# A nanobody against the Preu3 carrier domain

The most distinctive residue of this site is the serine of an Asp-Ser-Leu motif, which in carrier domains typically holds the phosphopantetheine arm. The target was the carrier domain of Preu3, a non-reducing polyketide synthase from Preussia isomera, and the binder was a 117-residue nanobody. Every structure and binding outcome described here came from prediction, and nothing was measured.

Target sequence: VDYLAQVKALLHKVSDVPIDTIQKDSTLDDLGIDSLMVMEVQTEVHSEFQLTIPNKDWATLETPGKLAEYLAKTL

Starting nanobody: QVQLQESGGGLVEAGGSLRLSCLGSGLISILSKLGWFRQAPGKEREFVASINRSSGSTNYADSVKGRFTISRDNAKNTVYLQMSSLKPEDTAVYYCAGGGPGVPIVWGQGTQVTVSS

Predicted starting complex, target first:
């Protein structure tokens, strides 16, 4: 499963940032992903994958690439 | 110092409609996006809908798309959630939330929506 593509699609859905501009190592801050958008992402990940990412793990997932790796390791 | 207060919750029969309101007060200009989340008993809080304050761009959870409409009235500092074709699984406490660059999420107190069959 291509989790990076799924993460980019989710981030696009939440933020309207064009998918073409979302790089695996872009920080969420640089993409303009605000606090509400982060919460939207967390709840969508739970809904889509039945996964609640603990706050301690979430703090390290500051790029699309890191989130995709986390999903690949965990799912 | 921003506050959000929900209203409009209640008991409604399946297939019915209900309109929730979220009134913002204080320094609401720091919020770039507002939205609705819900939490049913024994479940995690889930996203329902969001709206960008300036552009009006909206986003919806798949489970409510086509049935719920989020809107805003900037003159009244109010965001609405129009709920139609309600189902028992829509029963939850609905929370208004707001966020922005460098702003921690602001949550309302929640309003109960109960959909009976």
């Amino acid at each position: 499963v291509d989790y990076l593509a799924q993460v980019k699609a989710l981030l696009h859905k939440v933020s309207d940032v064009p998918i073409d501009t979302i790089q695996k190592d872009s920080t969420l801050d640089d993409l303009g992903i605000d606090s509400l958008m982060v919460m939207e992402v967390q709840t969508e990940v739970h809904s889509e994958f039945q996964l609640t990412i603990p706050n301690k793990d979430w703090a390290t997932l500051e790029t699309p690439g890191k989130l995709a790796e986390y999903l690949a390791k965990t799912l | 110092q921003v506050q959000l207060q929900e209203s409009g919750g209640g008991l409604v029969e399946a297939g019915g409609s209900l309109r929730l309101s979220c009134l913002g007060s204080g320094l609401i200009s720091i919020l770039s996006k507002l939205g609705w989340f819900r939490q049913a008993p024994g479940k995690e809080r889930e996203f329902v809908a969001s709206i960008n304050r300036s552009s009006g761009s909206t986003n919806y959870a798949d489970s409510v798309k086509g049935r719920f409409t989020i809107s805003r009235d900037n003159a009244k500092n109010t965001v609405y959630l129009q709920m139609s074709s309600l189902k028992p699984e829509d029963t939850a406490v609905y929370y208004c939330a707001g966020g922005g660059p460098g702003v921690p999420i602001v949550w309302g107190q929640g309003t109960q929506v109960t959909v009976s069959s």

Residues are numbered sequentially along each chain, without an antibody numbering scheme. The target's Asp34 lay in a loop just ahead of a helical stretch bearing Ser35, Leu36, Met37, Met39, Glu40, Thr43 and Glu44. Nearby were its Lys13, Val14, Ser15 and Asp16.

In the starting model, the binder's Phe37, Ile105 and Trp107 covered the target's Leu36 and Met39, and its Phe47 rested against Glu40 and Thr43. The binder's Lys33, Ser50 and Asn59 made polar contacts with Glu40. Each step mutated the running best, initially this starting design, and was compared with it.

## CDR3 and CDR1 around the Asp-Ser-Leu motif

Step 1 introduced G99R in CDR3, and predicted affinity fell. The binder's Gly99 had only grazed the target's Asp34, Ser35 and Leu36. An arginine might in principle have paired with Asp34, but the variant could not be placed reliably on the target. Glycine may have suited this spot because it takes little room and allows unusual backbone angles.

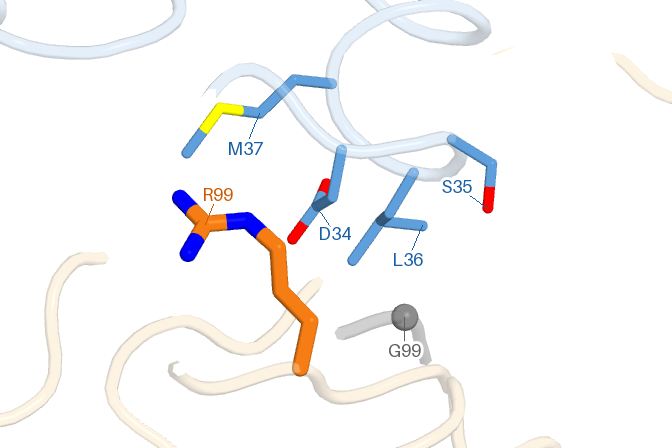
G99R beside the target's Asp34, Ser35, Leu36 and Met37, with the old side chain in gray, the new one in orange and target residues in blue. Dashes in these pictures mark polar contacts in a single prediction; the text follows the consensus of the predictions, so the two can differ.

Step 2 combined G99A with P101R, also in CDR3, and scored below the starting design. The binder's Pro101, like Gly99, had made only slight contact with the target's Asp34. No dependable binding mode emerged for the variant. Adding a methyl group at 99 and removing the proline ring at 101 could each have reshaped the loop, so neither could be blamed alone.

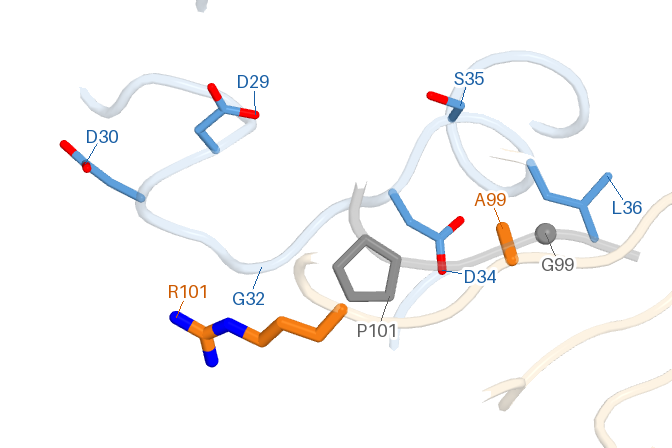
G99A and P101R with the target's Asp29, Asp30, Gly32, Asp34, Ser35 and Leu36.

With V103G in step 3, predicted affinity stayed about level, and the mutation was not kept. The binder's Val103 had hydrogen-bonded to the target's Ser35 through its backbone, and glycine did the same, which suggested that the valine side chain contributed little. Elsewhere, the bond from the binder's Asn59 to the target's Glu40 disappeared without an evident cost.

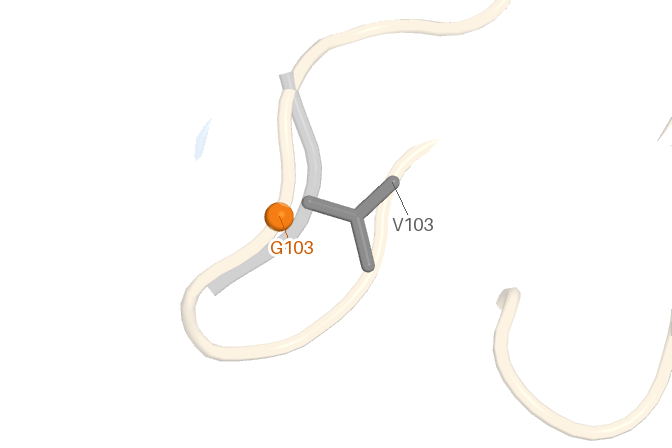
V103G in CDR3, with no target residue near enough to be drawn.

Step 4 made K33Y in CDR1, and the modelled interaction got weaker. The binder's Lys33 had formed a salt bridge with the target's Glu40, donated a hydrogen bond to the backbone of Val14, and lain against Leu36 and Met37. Lysine suits such a mixed site because it carries a charge at the end of a flexible hydrocarbon chain. The tyrosine variant had no trustworthy pose, plausibly because a rigid, neutral ring could not fill those roles.

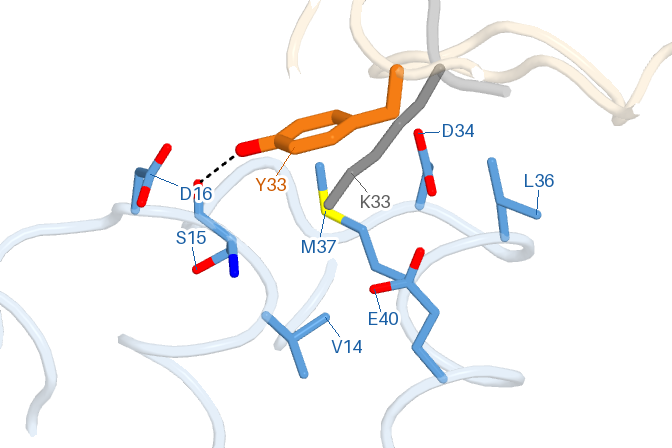
K33Y among the target's Val14, Ser15, Asp16, Asp34, Leu36, Met37 and Glu40.

Step 5 paired K33Y with P101R and scored far below the starting design. The placement was again uncertain, so no new contacts could be read. An arginine in CDR3 evidently did not make up for losing the lysine that had paired with the target's Glu40, and the drop was larger than with K33Y alone.

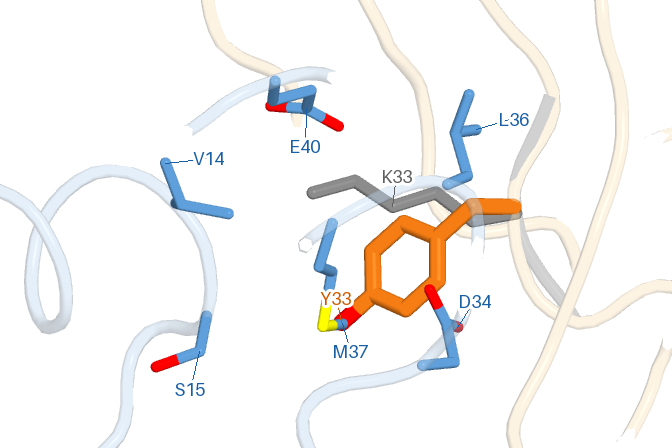
K33Y, with the variant laid onto the earlier pose, near the target's Val14, Ser15, Asp34, Leu36, Met37 and Glu40.

G99W came in step 6, and predicted affinity fell sharply. The largest side chain replaced a glycine lying just off the target's Asp34, Ser35 and Leu36, and the prediction did not settle on a complex. Together with the arginine result, this suggested that the exposed Leu36 could not be exploited by adding bulk at binder position 99.

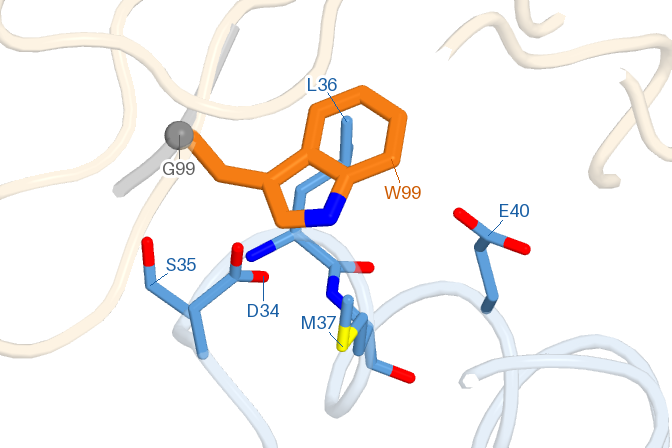
G99W, superposed on the earlier pose, with the target's Asp34, Ser35, Leu36, Met37 and Glu40.

In step 7, G99S together with P104D weakened the modelled interaction. The binder's Pro104 had only brushed the target's Ser35, and the variant gave no reliable pose. Serine may have crowded position 99, while aspartate removed a backbone restraint and brought negative charge toward the region of Asp34. Their effects could not be separated, and the starting design remained the running best.

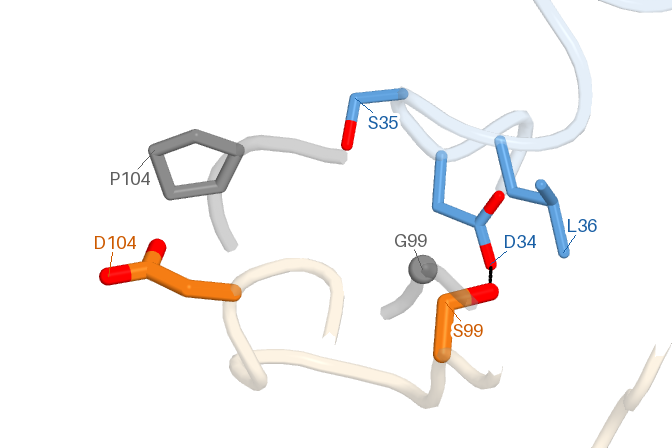
G99S and P104D next to the target's Asp34, Ser35 and Leu36.

Step 8 made I105N in CDR3, and predicted affinity rose. The binder's Ile105 had packed against the target's Leu36 and Met39. Asparagine kept contact with Leu36 and added hydrogen bonds to Asp34 and Ser35. Its small amide can both donate and accept, which probably suited the polar start of this helix.

The nanobody also shifted on the target. Its framework Arg45 now lay against Met39, its Glu44 bonded to the target's Asn55, and its Asn52 bonded to Asp16. In exchange, the binder's Ser32 lost its bond to Asp34, and Lys33 lost its packing against Leu36 and Met37. The gain may therefore have reflected the whole rearrangement. This variant became the running best.

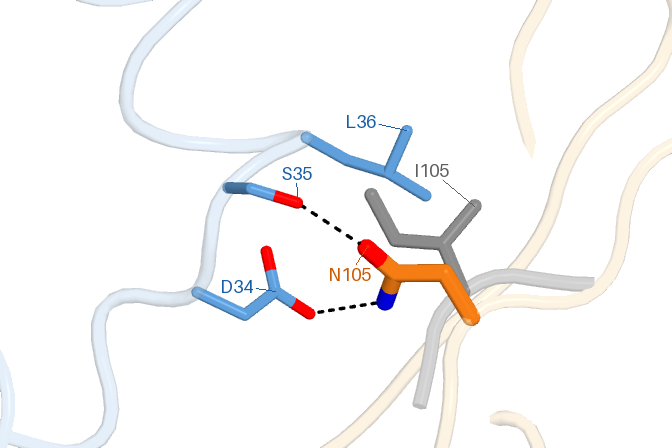
I105N, with the old binder laid onto the new pose, beside the target's Asp34, Ser35 and Leu36.

Step 9 tried N105P, which scored below the running best and was dropped. Proline, having no hydrogen-bond donor, merely rested against the target's Ser35, and the bonds to Asp34 and Ser35 were gone. The pose moved again, taking the binder's Ala97 and Trp107 off Leu36 and ending the packing of Asn59 against Glu40. Both isoleucine and proline had now fared less well than asparagine, supporting a role for its polar group.

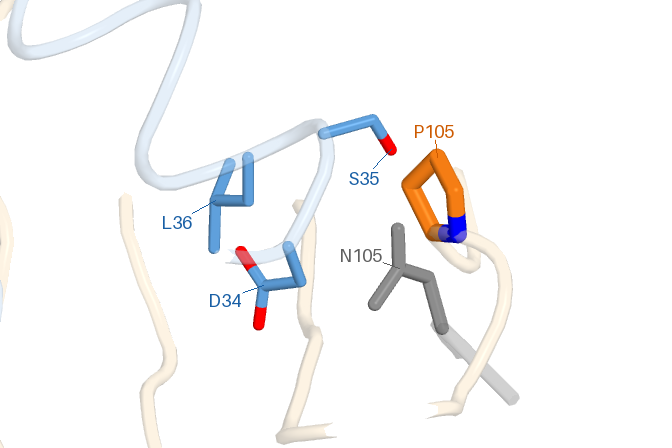
N105P with the target's Asp34, Ser35 and Leu36.

## CDR2 opposite Ser15 and Asp16

Step 10 placed N52F in CDR2, and the modelled interaction got much stronger. The binder's Asn52 had hydrogen-bonded to the target's Asp16, whereas phenylalanine packed against both Ser15 and Asp16. An exposed hydrogen bond competes with water and is often worth little, while a flat ring can cover backbone and side-chain carbons even on a polar surface. That was the likely source of the gain, and Phe52 was carried forward with Asn105.

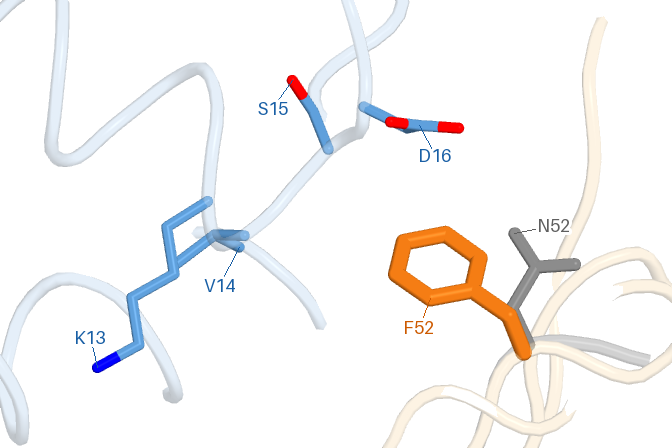
N52F facing the target's Lys13, Val14, Ser15 and Asp16.

Step 11 combined F52W with P101R, and predicted affinity rose. Tryptophan retained the packing against the target's Ser15 and Asp16 and extended it to Met37, a good nonpolar partner for a larger ring. The binder's Pro101 had no consistent target contact in the running best, and arginine only skimmed Asp30, Leu31 and Gly32. The binder's Asn105 lost its bond to Ser35.

The contacts made tryptophan the more visible change, though arginine's charge might have helped near this acidic patch. Neither was tested alone in this background, so the gain belonged to the pair, and both entered the running best.

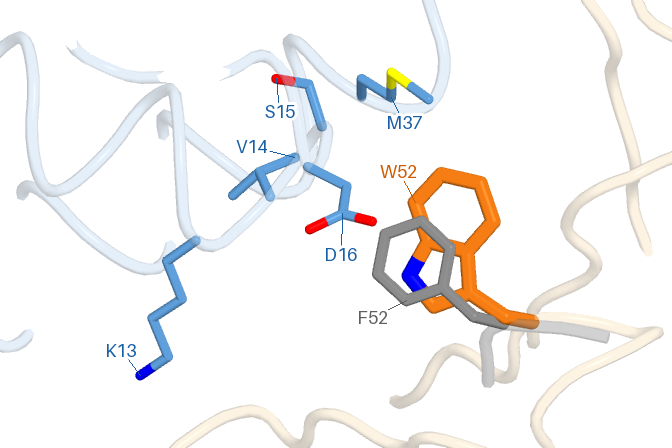
F52W with the target's Lys13, Val14, Ser15, Asp16 and Met37.

## CDR2 opposite Glu40

In step 12, S50D lowered predicted affinity steeply. The hydroxyl of the binder's Ser50 had hydrogen-bonded to the target's Glu40, and aspartate put a negative charge beside that carboxylate instead. Repulsion probably outweighed the contacts gained elsewhere, where the binder's Lys33 met Met37, Asp62 met Ser47, and Asn105 bonded to Ser35 again.

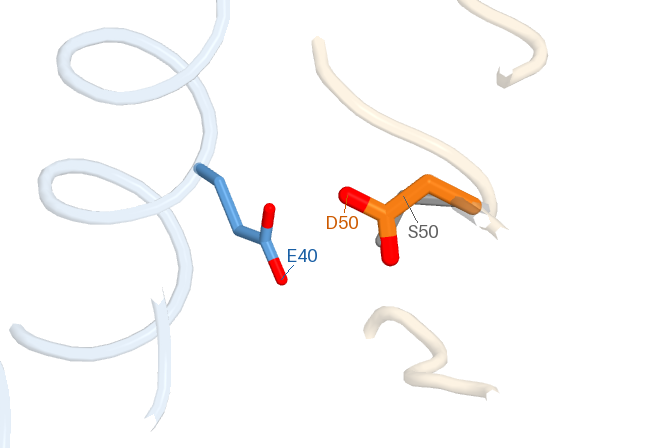
S50D opposite the target's Glu40.

Step 13 introduced N59K, which scored far below the running best. By then the binder's Asn59 was hydrogen-bonded to the target's Glu40 and Glu44. Lysine looked like a natural partner for these acids, yet it bonded to neither and lay against the target's positively charged Lys13. The Asn105 bond to Ser35 returned, and the binder's Lys65 was no longer close to Lys13, but these changes apparently could not replace the well-placed amide.

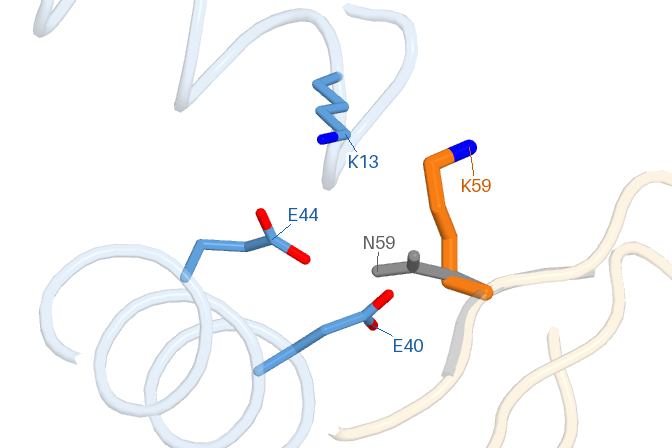
N59K near the target's Lys13, Glu40 and Glu44.

With S50N in step 14, the modelled interaction got weaker. Asparagine preserved the hydrogen bond to the target's Glu40, but the binder's Trp52 lost contact with Met37. As in the previous step, Asn105 regained Ser35 and the binder's Lys65 parted from Lys13. Since this replacement was neutral, charge could not be the only constraint at position 50. The larger side chain may have disturbed the packing nearby.

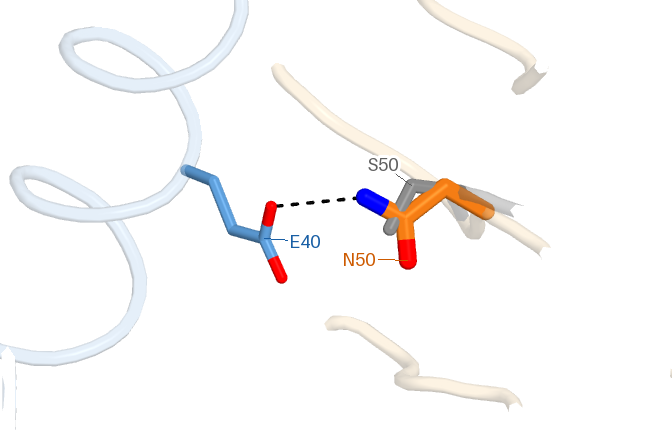
S50N beside the target's Glu40.

Step 15 joined N59R to R101L, and predicted affinity fell. Arginine at 59 formed salt bridges with the target's Glu40 and Glu44 and packed against Lys13, Val14 and Glu44. Leucine at 101 kept only a faint contact with Gly32. The binder's Asp62 also reached Ser47, and its Lys65 moved clear of Lys13.

These mostly attractive contacts did not explain the decline. A long cation beside the target's Lys13 may have carried a cost, as the lysine variant also suggested, or the loss of Arg101 may have mattered.

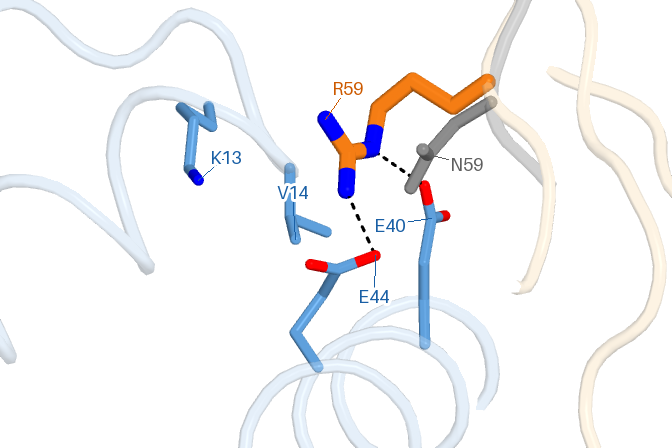
N59R among the target's Lys13, Val14, Glu40 and Glu44.

Step 16 made S50E, and the modelled interaction became far weaker. The serine that had bonded to the target's Glu40 gave way to a longer, negatively charged residue, and the variant could not be positioned with any certainty. The three replacements at position 50 fitted one reading: extra size was unfavorable, and extra size with negative charge was much more so.

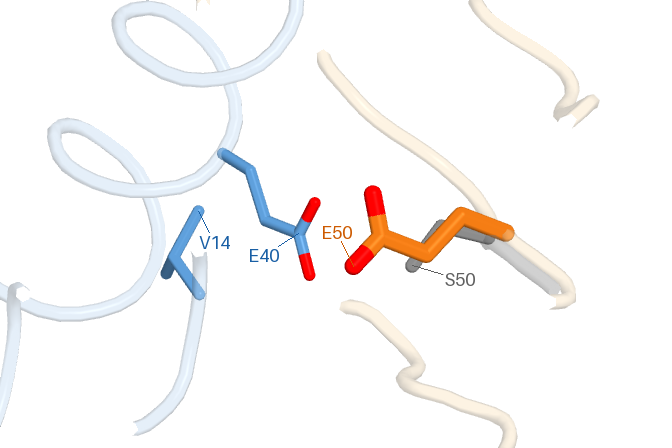
S50E, overlaid on the earlier pose, with the target's Val14 and Glu40.

## The assembled interface

The best design overall came from step 11 and carried N52W, P101R and I105N relative to the start. Its predicted affinity was far above that of the starting nanobody, and its interface was modelled with confidence.

Final nanobody: QVQLQESGGGLVEAGGSLRLSCLGSGLISILSKLGWFRQAPGKEREFVASIWRSSGSTNYADSVKGRFTISRDNAKNTVYLQMSSLKPEDTAVYYCAGGGRGVPNVWGQGTQVTVSS

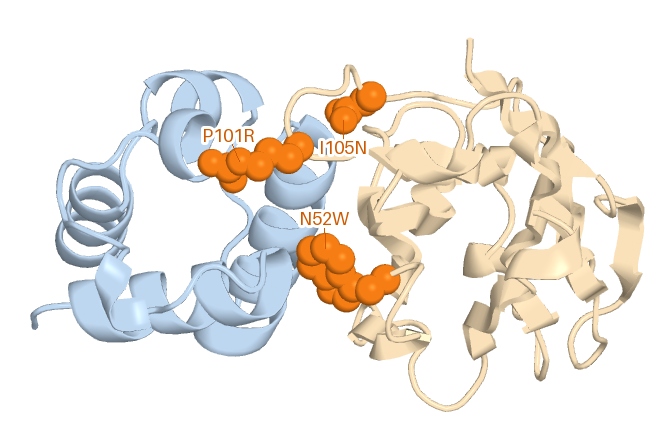
The final complex, with the target in pale blue, the binder in pale orange and the side chains that differ from the start as orange spheres.

## What this target wants from a binder

The predictions favored a compact set of polar partners for the target's Glu40. The binder's Lys33 supplied a salt bridge and also bonded to the backbone of Val14, Ser50 supplied a small hydroxyl, and Asn59 spanned Glu40 and Glu44 with a neutral amide.

On either side, they favored a large aromatic ring at binder position 52, over the target's Ser15, Asp16 and Met37, and a small amide at 105, bonding to Asp34 and the backbone of Leu36. The binder's Phe37, Arg45, Ala97 and Trp107 covered the Leu36 and Met39 patch, and Phe47 lay on Glu40 and Thr43, although none of these positions was varied. The side chain at 103 seemed dispensable in the starting pose, and the value of Arg101 remained unresolved.

The predictions argued against acidic or larger residues at 50, tyrosine at 33, proline at 105 and long cations at 59, with the evidence clearer for lysine than for arginine. They also favored keeping Gly99, since every variant that replaced it scored lower and lacked a reliable pose.